# A nanobody against a bacterial LytTR-type domain

The target is a bacterial HTH LytTR-type domain-containing protein, possibly just one domain of it. The site is mostly β-strand, including S24, H29, Y38 to D42, Y45 to R49 and A53 to L56, with loop residues such as D43, Q52, A106 and Q107 around it.

Target sequence: MARLLAPASTAPAAPPLRWIRASSGELTHQVPVDQVLYFQADDKYTVVRTAQAEHLIRTPILELAAQLDPQQFQQVHRSTLVNLAALAGTRRDEASRLWLRLHGVAQELPVSRAYVHLFRAM

The binder is a 126-residue nanobody that meets this site mainly through CDR2 and CDR3.

Starting sequence: EVQLQASGGGLVQAGGSLRLSCAASGRDASDRYMAWFRQAPGKEREFVTAIRRSGIPSSYTDSVKGRFTISRDNAKNTVYLEMNSLKPEDTAVYYCATADPLSTIVPGVEGSYDYWGQGTQVTVSS

Co-folded model of the target and the binder:
Amino acid sequence: MARLLAPASTAPAAPPLRWIRASSGELTHQVPVDQVLYFQADDKYTVVRTAQAEHLIRTPILELAAQLDPQQFQQVHRSTLVNLAALAGTRRDEASRLWLRLHGVAQELPVSRAYVHLFRAM
Amino acid sequence: EVQLQASGGGLVQAGGSLRLSCAASGRDASDRYMAWFRQAPGKEREFVTAIRRSGIPSSYTDSVKGRFTISRDNAKNTVYLEMNSLKPEDTAVYYCATADPLSTIVPGVEGSYDYWGQGTQVTVSS
Repeated sequence: MARLLAPASTAPAAPPLRWIRASSGELTHQVPVDQVLYFQADDKYTVVRTAQAEHLIRTPILELAAQLDPQQFQQVHRSTLVNLAALAGTRRDEASRLWLRLHGVAQELPVSRAYVHLFRAM
Repeated sequence: EVQLQASGGGLVQAGGSLRLSCAASGRDASDRYMAWFRQAPGKEREFVTAIRRSGIPSSYTDSVKGRFTISRDNAKNTVYLEMNSLKPEDTAVYYCATADPLSTIVPGVEGSYDYWGQGTQVTVSS
């Protein structure tokens, strides 16, 4: 119990993922992380959205968040990690809900209340 | 094997609204990725919009954004296209199509879709 100080855990943290491997039948796509606009949980899968396509993977959002560069991908919803480089802007609706607008896709992404503080105007 | 039946087309004046339906039946008809395409006379068939099996819309083509809404009722294996503020350039045969939800899908590419409906005519008069 008294060993809460870091043991000599000198192993470096794993580098952030650079690629997402997504299977589609017999084909495996190697999707560059930089091309991913967002990850979004959808039922028992995670959608990997690029400007051109949607891929499915089984890795949950929380596990992805731990493996991605936090300066590149921000969780904005329990279900959603967004590529900050793809962010085009924000919009509030009549109910004061915050929506993210992205480059490359027409669909807006909701921001849950826990994450709204990240998008305050400067 | 999936069979798709598109319906709800008709003649409407510019500025009007229509609601299209696409009912899916057959083996493996539930929980599929669904899309609408349209083909105007003398033009190639073009992508309009798509919806994930969960009911979350995944894509809209720019020319219909804000005017068209895709939705689904999974209990009925039916997808809907609510078309508002219709323009003469929306005149086309509208086709529904489906894809294996476990595949990589390029929404605007016809090769992503394995089954197609017969289409329903939408005509928007000026």

Numbering is sequential along each chain, with no antibody scheme. All structures and binding effects here are computed, not measured. Each trial mutates the reference, meaning the best design so far, and is compared with it.

## Contacts from CDR2 and CDR3

Trial 1 combines P57T in CDR2 with S103Q in CDR3. P57 only grazes target Q107, and S103 grazes target S24 and E54. The pair is flagged as probably tighter than the starting design and becomes the reference. T57 now packs on Q107, Q103 packs on S24, and binder S58 gains a hydrogen bond to E54. Closer contact in both loops may help, but neither mutation can be credited alone.

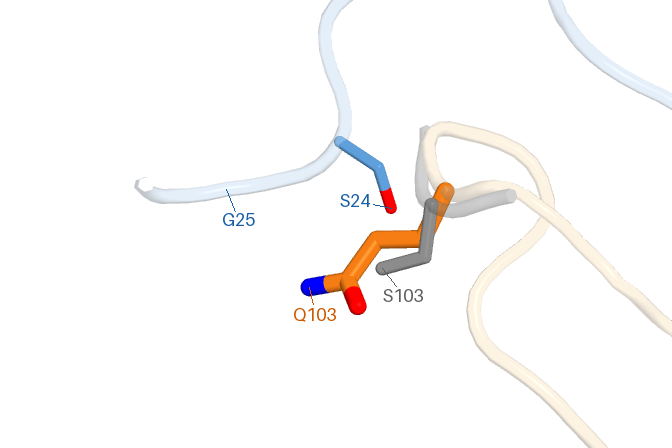
S103Q beside target S24 and G25, with the old side chain gray, the new one orange and target residues blue. In every panel, a dashed line is a polar contact in that particular model; a bond that most other predictions lack is treated as absent in the text.

Trial 2 is T104N. The threonine hydrogen-bonds to and packs against target H29 and H55, while its backbone bonds to S24. Predicted affinity drops sharply, and no reliable bound structure emerges. Asparagine can also hydrogen-bond, but it probably lacks the compact, branched shape that fits against both histidines.

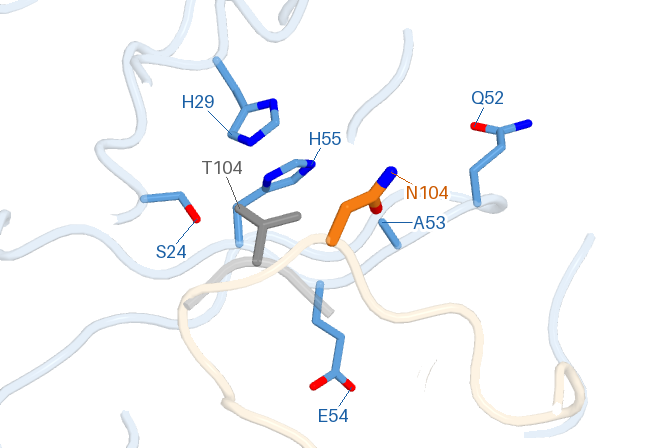
T104N with target S24, H29 and H55.

Trial 3 pairs R52H with I105R. Binder R52 hydrogen-bonds to target Y38 and Q40, packs on V47 and E54, and salt-bridges E54, although it lies near the like-charged R49. I105 forms a backbone-to-backbone hydrogen bond with E54. Modelled binding goes far down. H52 keeps only V47, and binder S54 and S58 lose their bonds to D42 and R49, respectively. New salt bridges join binder R105, D31 and R53 to target E54, K44 and D42, but apparently cannot compensate.

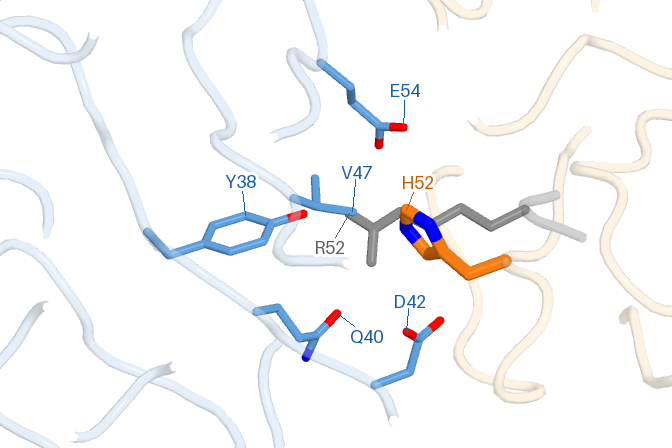
R52H among target Y38, Q40, D42, V47 and E54.

Trial 4 makes S58Y and I105Q. S58 bonds to target R49 through its backbone and also to E54, the backbone partner of I105. Computationally, this binder compares very unfavorably with the reference. Its placement is too uncertain to read contacts. Tyrosine may crowd the serine's space, or glutamine may disturb CDR3.

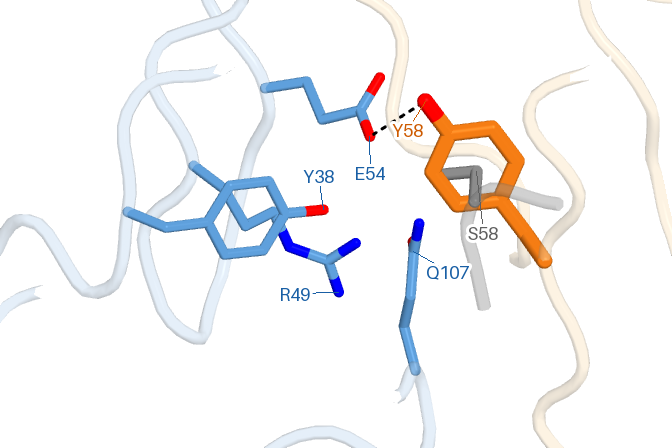
S58Y near target Y38, R49, E54 and Q107.

Trial 5, P101N, replaces a CDR3 proline that just brushes target L56. It is flagged as probably much looser than the reference, with no dependable docked structure. So faint a contact does not explain the loss; the proline's rigid ring may hold the loop in shape.

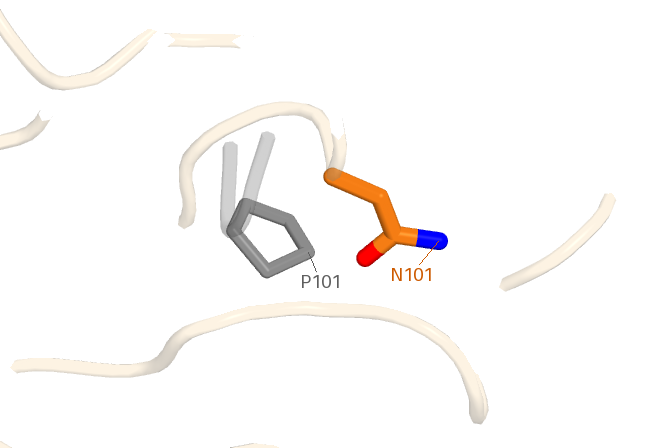
P101N, with no target residue near enough to draw.

Trial 6 tests I105L alone, at the backbone pairing with target E54. Predicted affinity falls steeply, and the complex no longer takes a clear arrangement. Leucine matches isoleucine in size but lacks its β-branch, which may favor the extended backbone needed to pair with a strand.

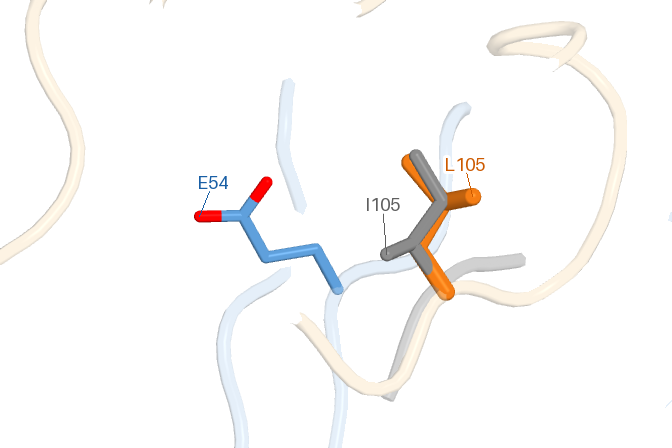
I105L beside target E54.

Trial 7 combines R53Y and L102M. Binder R53 salt-bridges target D43, and L102 packs on Y45. Binding goes far down in the model. M102 still packs on Y45, but Y53 finds no lasting partner, and binder T104 stops packing on H29. The lost charge pair is a plausible cause, though methionine may contribute.

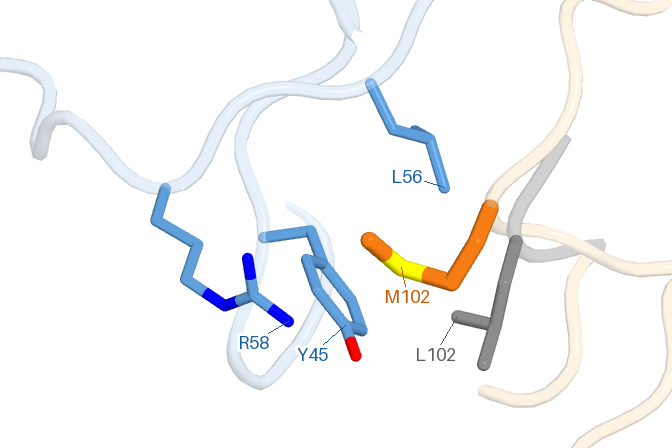
L102M with target Y45, L56 and R58.

Trial 8 joins Q103S, which restores the starting serine, with I105V. Q103 packs on target S24, and I105 pairs with E54. The computed binding is far poorer than the reference's, and no trustworthy pose results. Shortening two nearby side chains may leave CDR3 poorly supported, but their effects are not separated here.

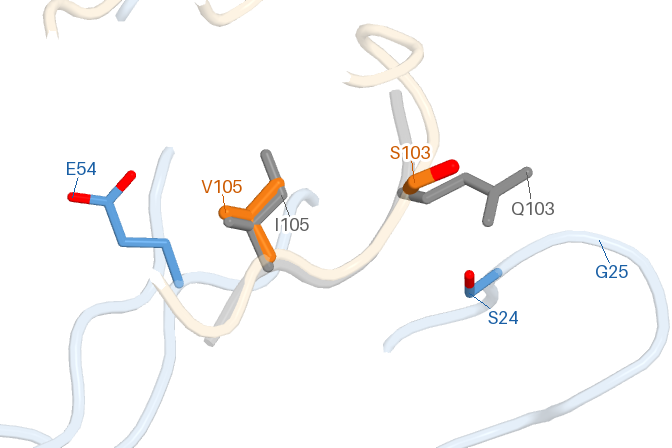
I105V and Q103S with target S24, G25 and E54.

## The D42–D43 patch and its surroundings

Trial 9 makes S54R and I56H in CDR2. Binder S54 hydrogen-bonds to target D42, while I56 grazes Q40. The pair is flagged as probably looser than the reference. R54 packs on and salt-bridges D43 instead of bonding to D42, and H56 only skims Q40 and Q107. A short hydroxyl may suit this spot better than another long, positive side chain, though H56 could share responsibility.

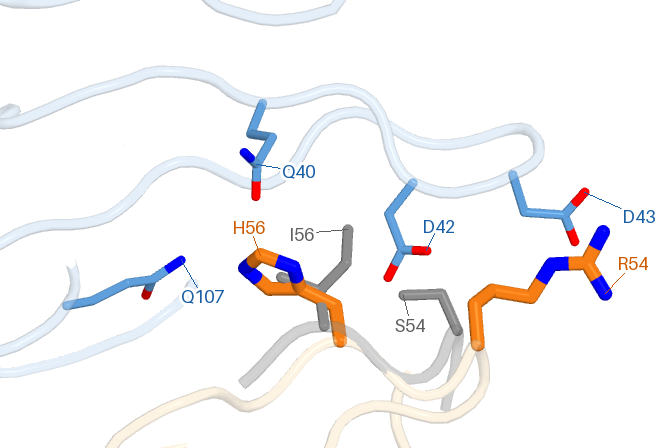
S54R and I56H near target Q40, D42, D43 and Q107.

## CDR3 and the target strand around E54

Trial 10 is V109D, at a residue with no persistent target contact. Predicted affinity rises, and D109 is carried into the reference. The aspartate has no persistent contact either, so the interface does not explain the gain. Loop conformation or overall charge may be involved.

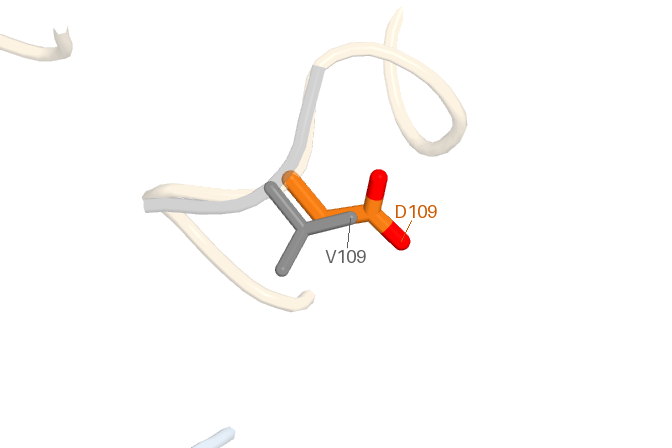
V109D, with no target residue within drawing range.

Trial 11 tests I105V by itself, where the backbone bonds to target E54. Modelled binding stays about level, and the reference keeps isoleucine. Valine preserves the bond, consistent with a preference for β-branching. The loss in trial 8 may therefore reflect Q103S, the combination, or the absence of D109.

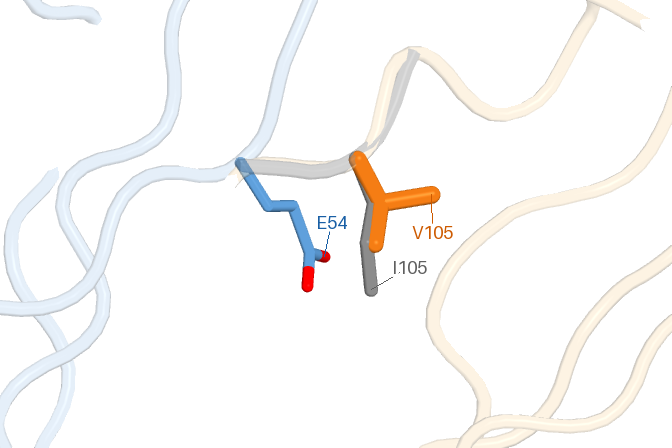
I105V next to target E54.

Trial 12 combines Q103A and P107F. In the current reference, Q103 hydrogen-bonds to target S24 and the G25 backbone, while P107 lightly touches R49, Q52 and A53. Computationally, the double mutant compares favorably and becomes the reference. A103 merely grazes S24 and E54, but F107 packs on R49, Q52, A53 and E54 and forms a backbone-to-backbone bond with Q52. Binder R52 also gains a salt bridge to D42 and loses its close approach to R49. Phenylalanine offers a broad ring and the backbone NH that proline lacks, making it the likelier contributor, although it is not tested alone.

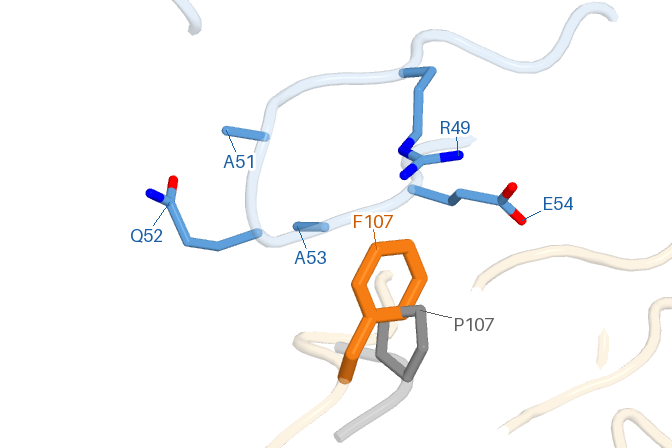
P107F against target R49, A51, Q52, A53 and E54.

## Both loops around target R49 and E54

Trial 13 is R52K. The arginine now bridges target D42 and E54, hydrogen-bonds to Y38 and Q40, and packs on V47. Lysine is flagged as probably much looser than the reference. It keeps only the E54 salt bridge, while binder S54 loses D42 and framework K65 loses its packing on A106. Charge alone seems insufficient: arginine's flat guanidinium group can serve several partners at once.

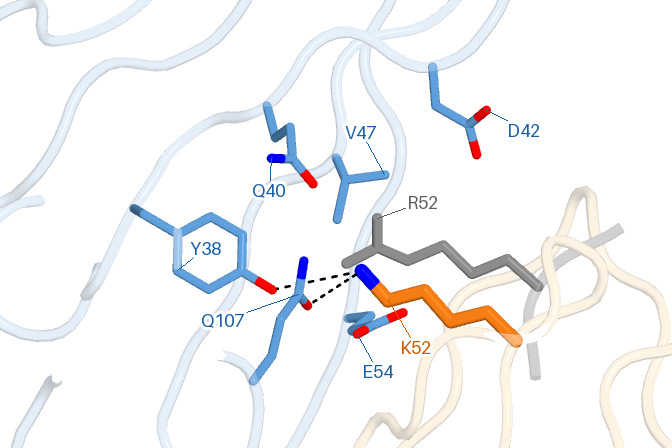
R52K with target Y38, Q40, D42, V47 and E54.

Trial 14, F107E, replaces the ring lying across target R49 and Q52 to E54. Predicted affinity goes down. E107 retains the Q52 backbone bond and salt-bridges R49, but the broad packing disappears. The ring's surface coverage is probably worth more here than a charge pair.

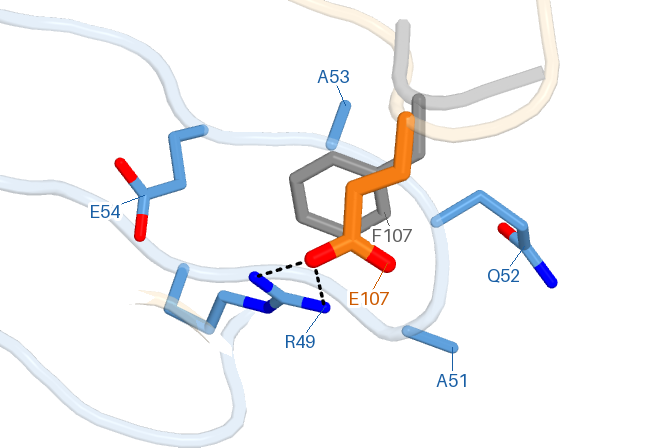
F107E beside target R49, Q52, A53 and E54.

Trial 15 returns to I105V, at the target E54 backbone pairing, now with A103 and F107 present. Modelled binding again stays put, so I105 remains. The backbone bond survives, suggesting that isoleucine's extra carbon adds little.

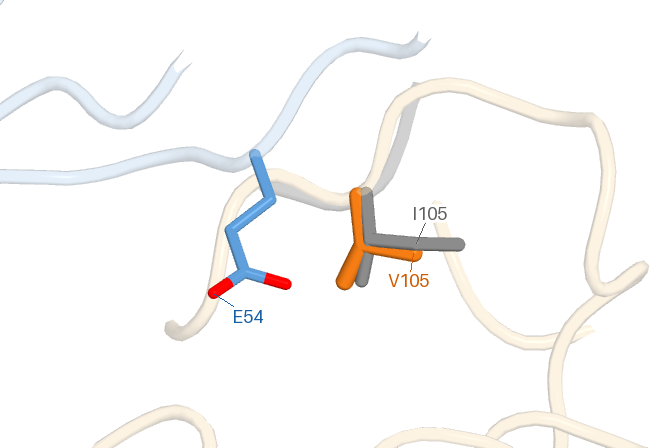
I105V alongside target E54.

Trial 16 pairs S54N with S58H. Binder S54 bonds to target D42; S58 bonds to E54 and, through its backbone, to R49 and Q107. Computed binding is far weaker than the reference's. N54 hardly reaches D42. H58 keeps the R49 and E54 bonds and packs on E54, but loses Q107. The binder's R53 salt bridge to D43 and K65 packing on A106 also go. Larger side chains may displace CDR2, though either mutation could be responsible.

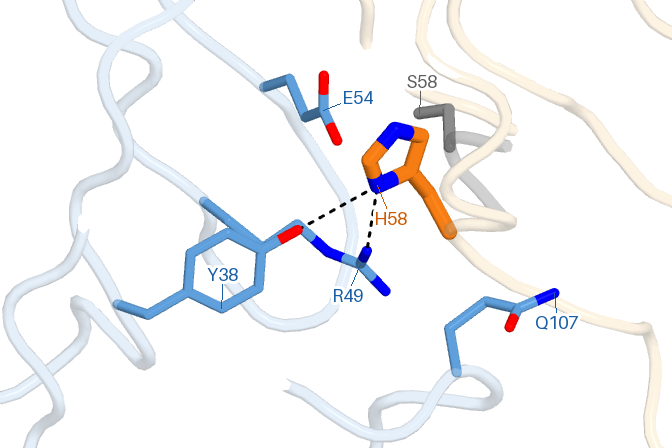
S58H among target Y38, R49, E54 and Q107.

Trial 17, R52L, puts a hydrophobic residue in place of the arginine linking target Y38, Q40, D42, V47 and E54. It is flagged as probably far looser than the reference. L52 only brushes E54, binder R53 loses D43, and S58 loses its R49 and E54 bonds. Together with the histidine and lysine variants, this suggests that arginine's polar network steadies the whole loop.

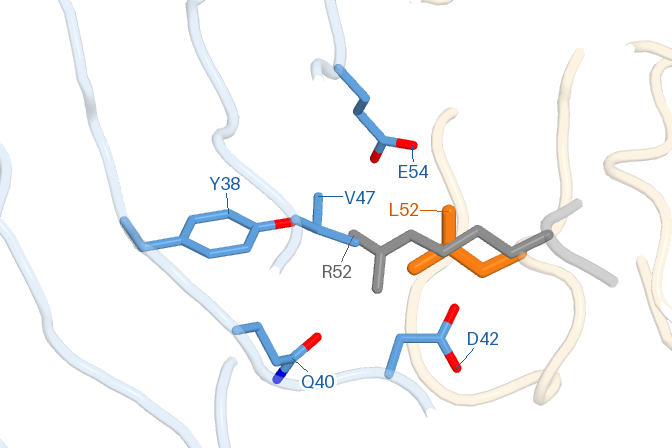
R52L near target Y38, Q40, D42, V47 and E54.

## The whole interface

The best design comes from trial 12 and carries P57T, S103A, P107F and V109D relative to the start. It is predicted to bind far better than the starting nanobody, with a confidently modelled interface.

Final sequence: EVQLQASGGGLVQAGGSLRLSCAASGRDASDRYMAWFRQAPGKEREFVTAIRRSGITSSYTDSVKGRFTISRDNAKNTVYLEMNSLKPEDTAVYYCATADPLATIVFGDEGSYDYWGQGTQVTVSS

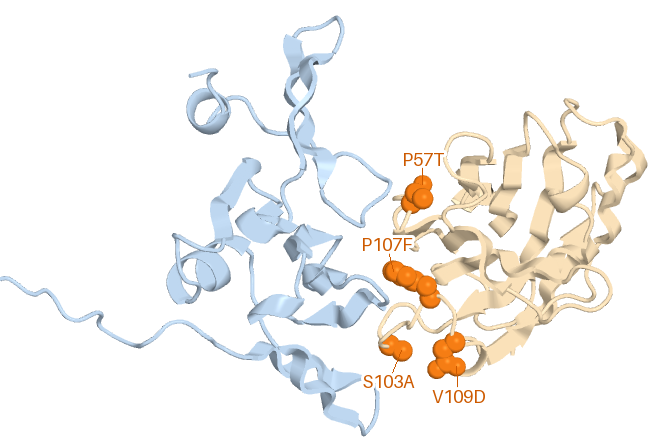
The final complex, with the target pale blue, the binder pale orange and side chains that differ from the start as orange spheres.

In CDR2, the predictions favor arginine at binder 52, reaching target Y38, Q40, D42 and E54, with R53 facing D43. They favor small serines at 54 and 58 and accommodate T57 against target Q107, although these positions and R53 change only in paired mutations.

In CDR3, they favor P101, threonine at 104 against target H29 and H55, β-branched isoleucine or valine at 105 beside E54, and phenylalanine at 107 over R49 and Q52 to E54. L102 supplies packing on Y45, and D109 is favored without an evident contact.

The predictions argue against enlarging the CDR2 serines, trading the ring at 107 for a charge, and assuming that similar residues are interchangeable: R52K, T104N and I105L each bring a large computed loss.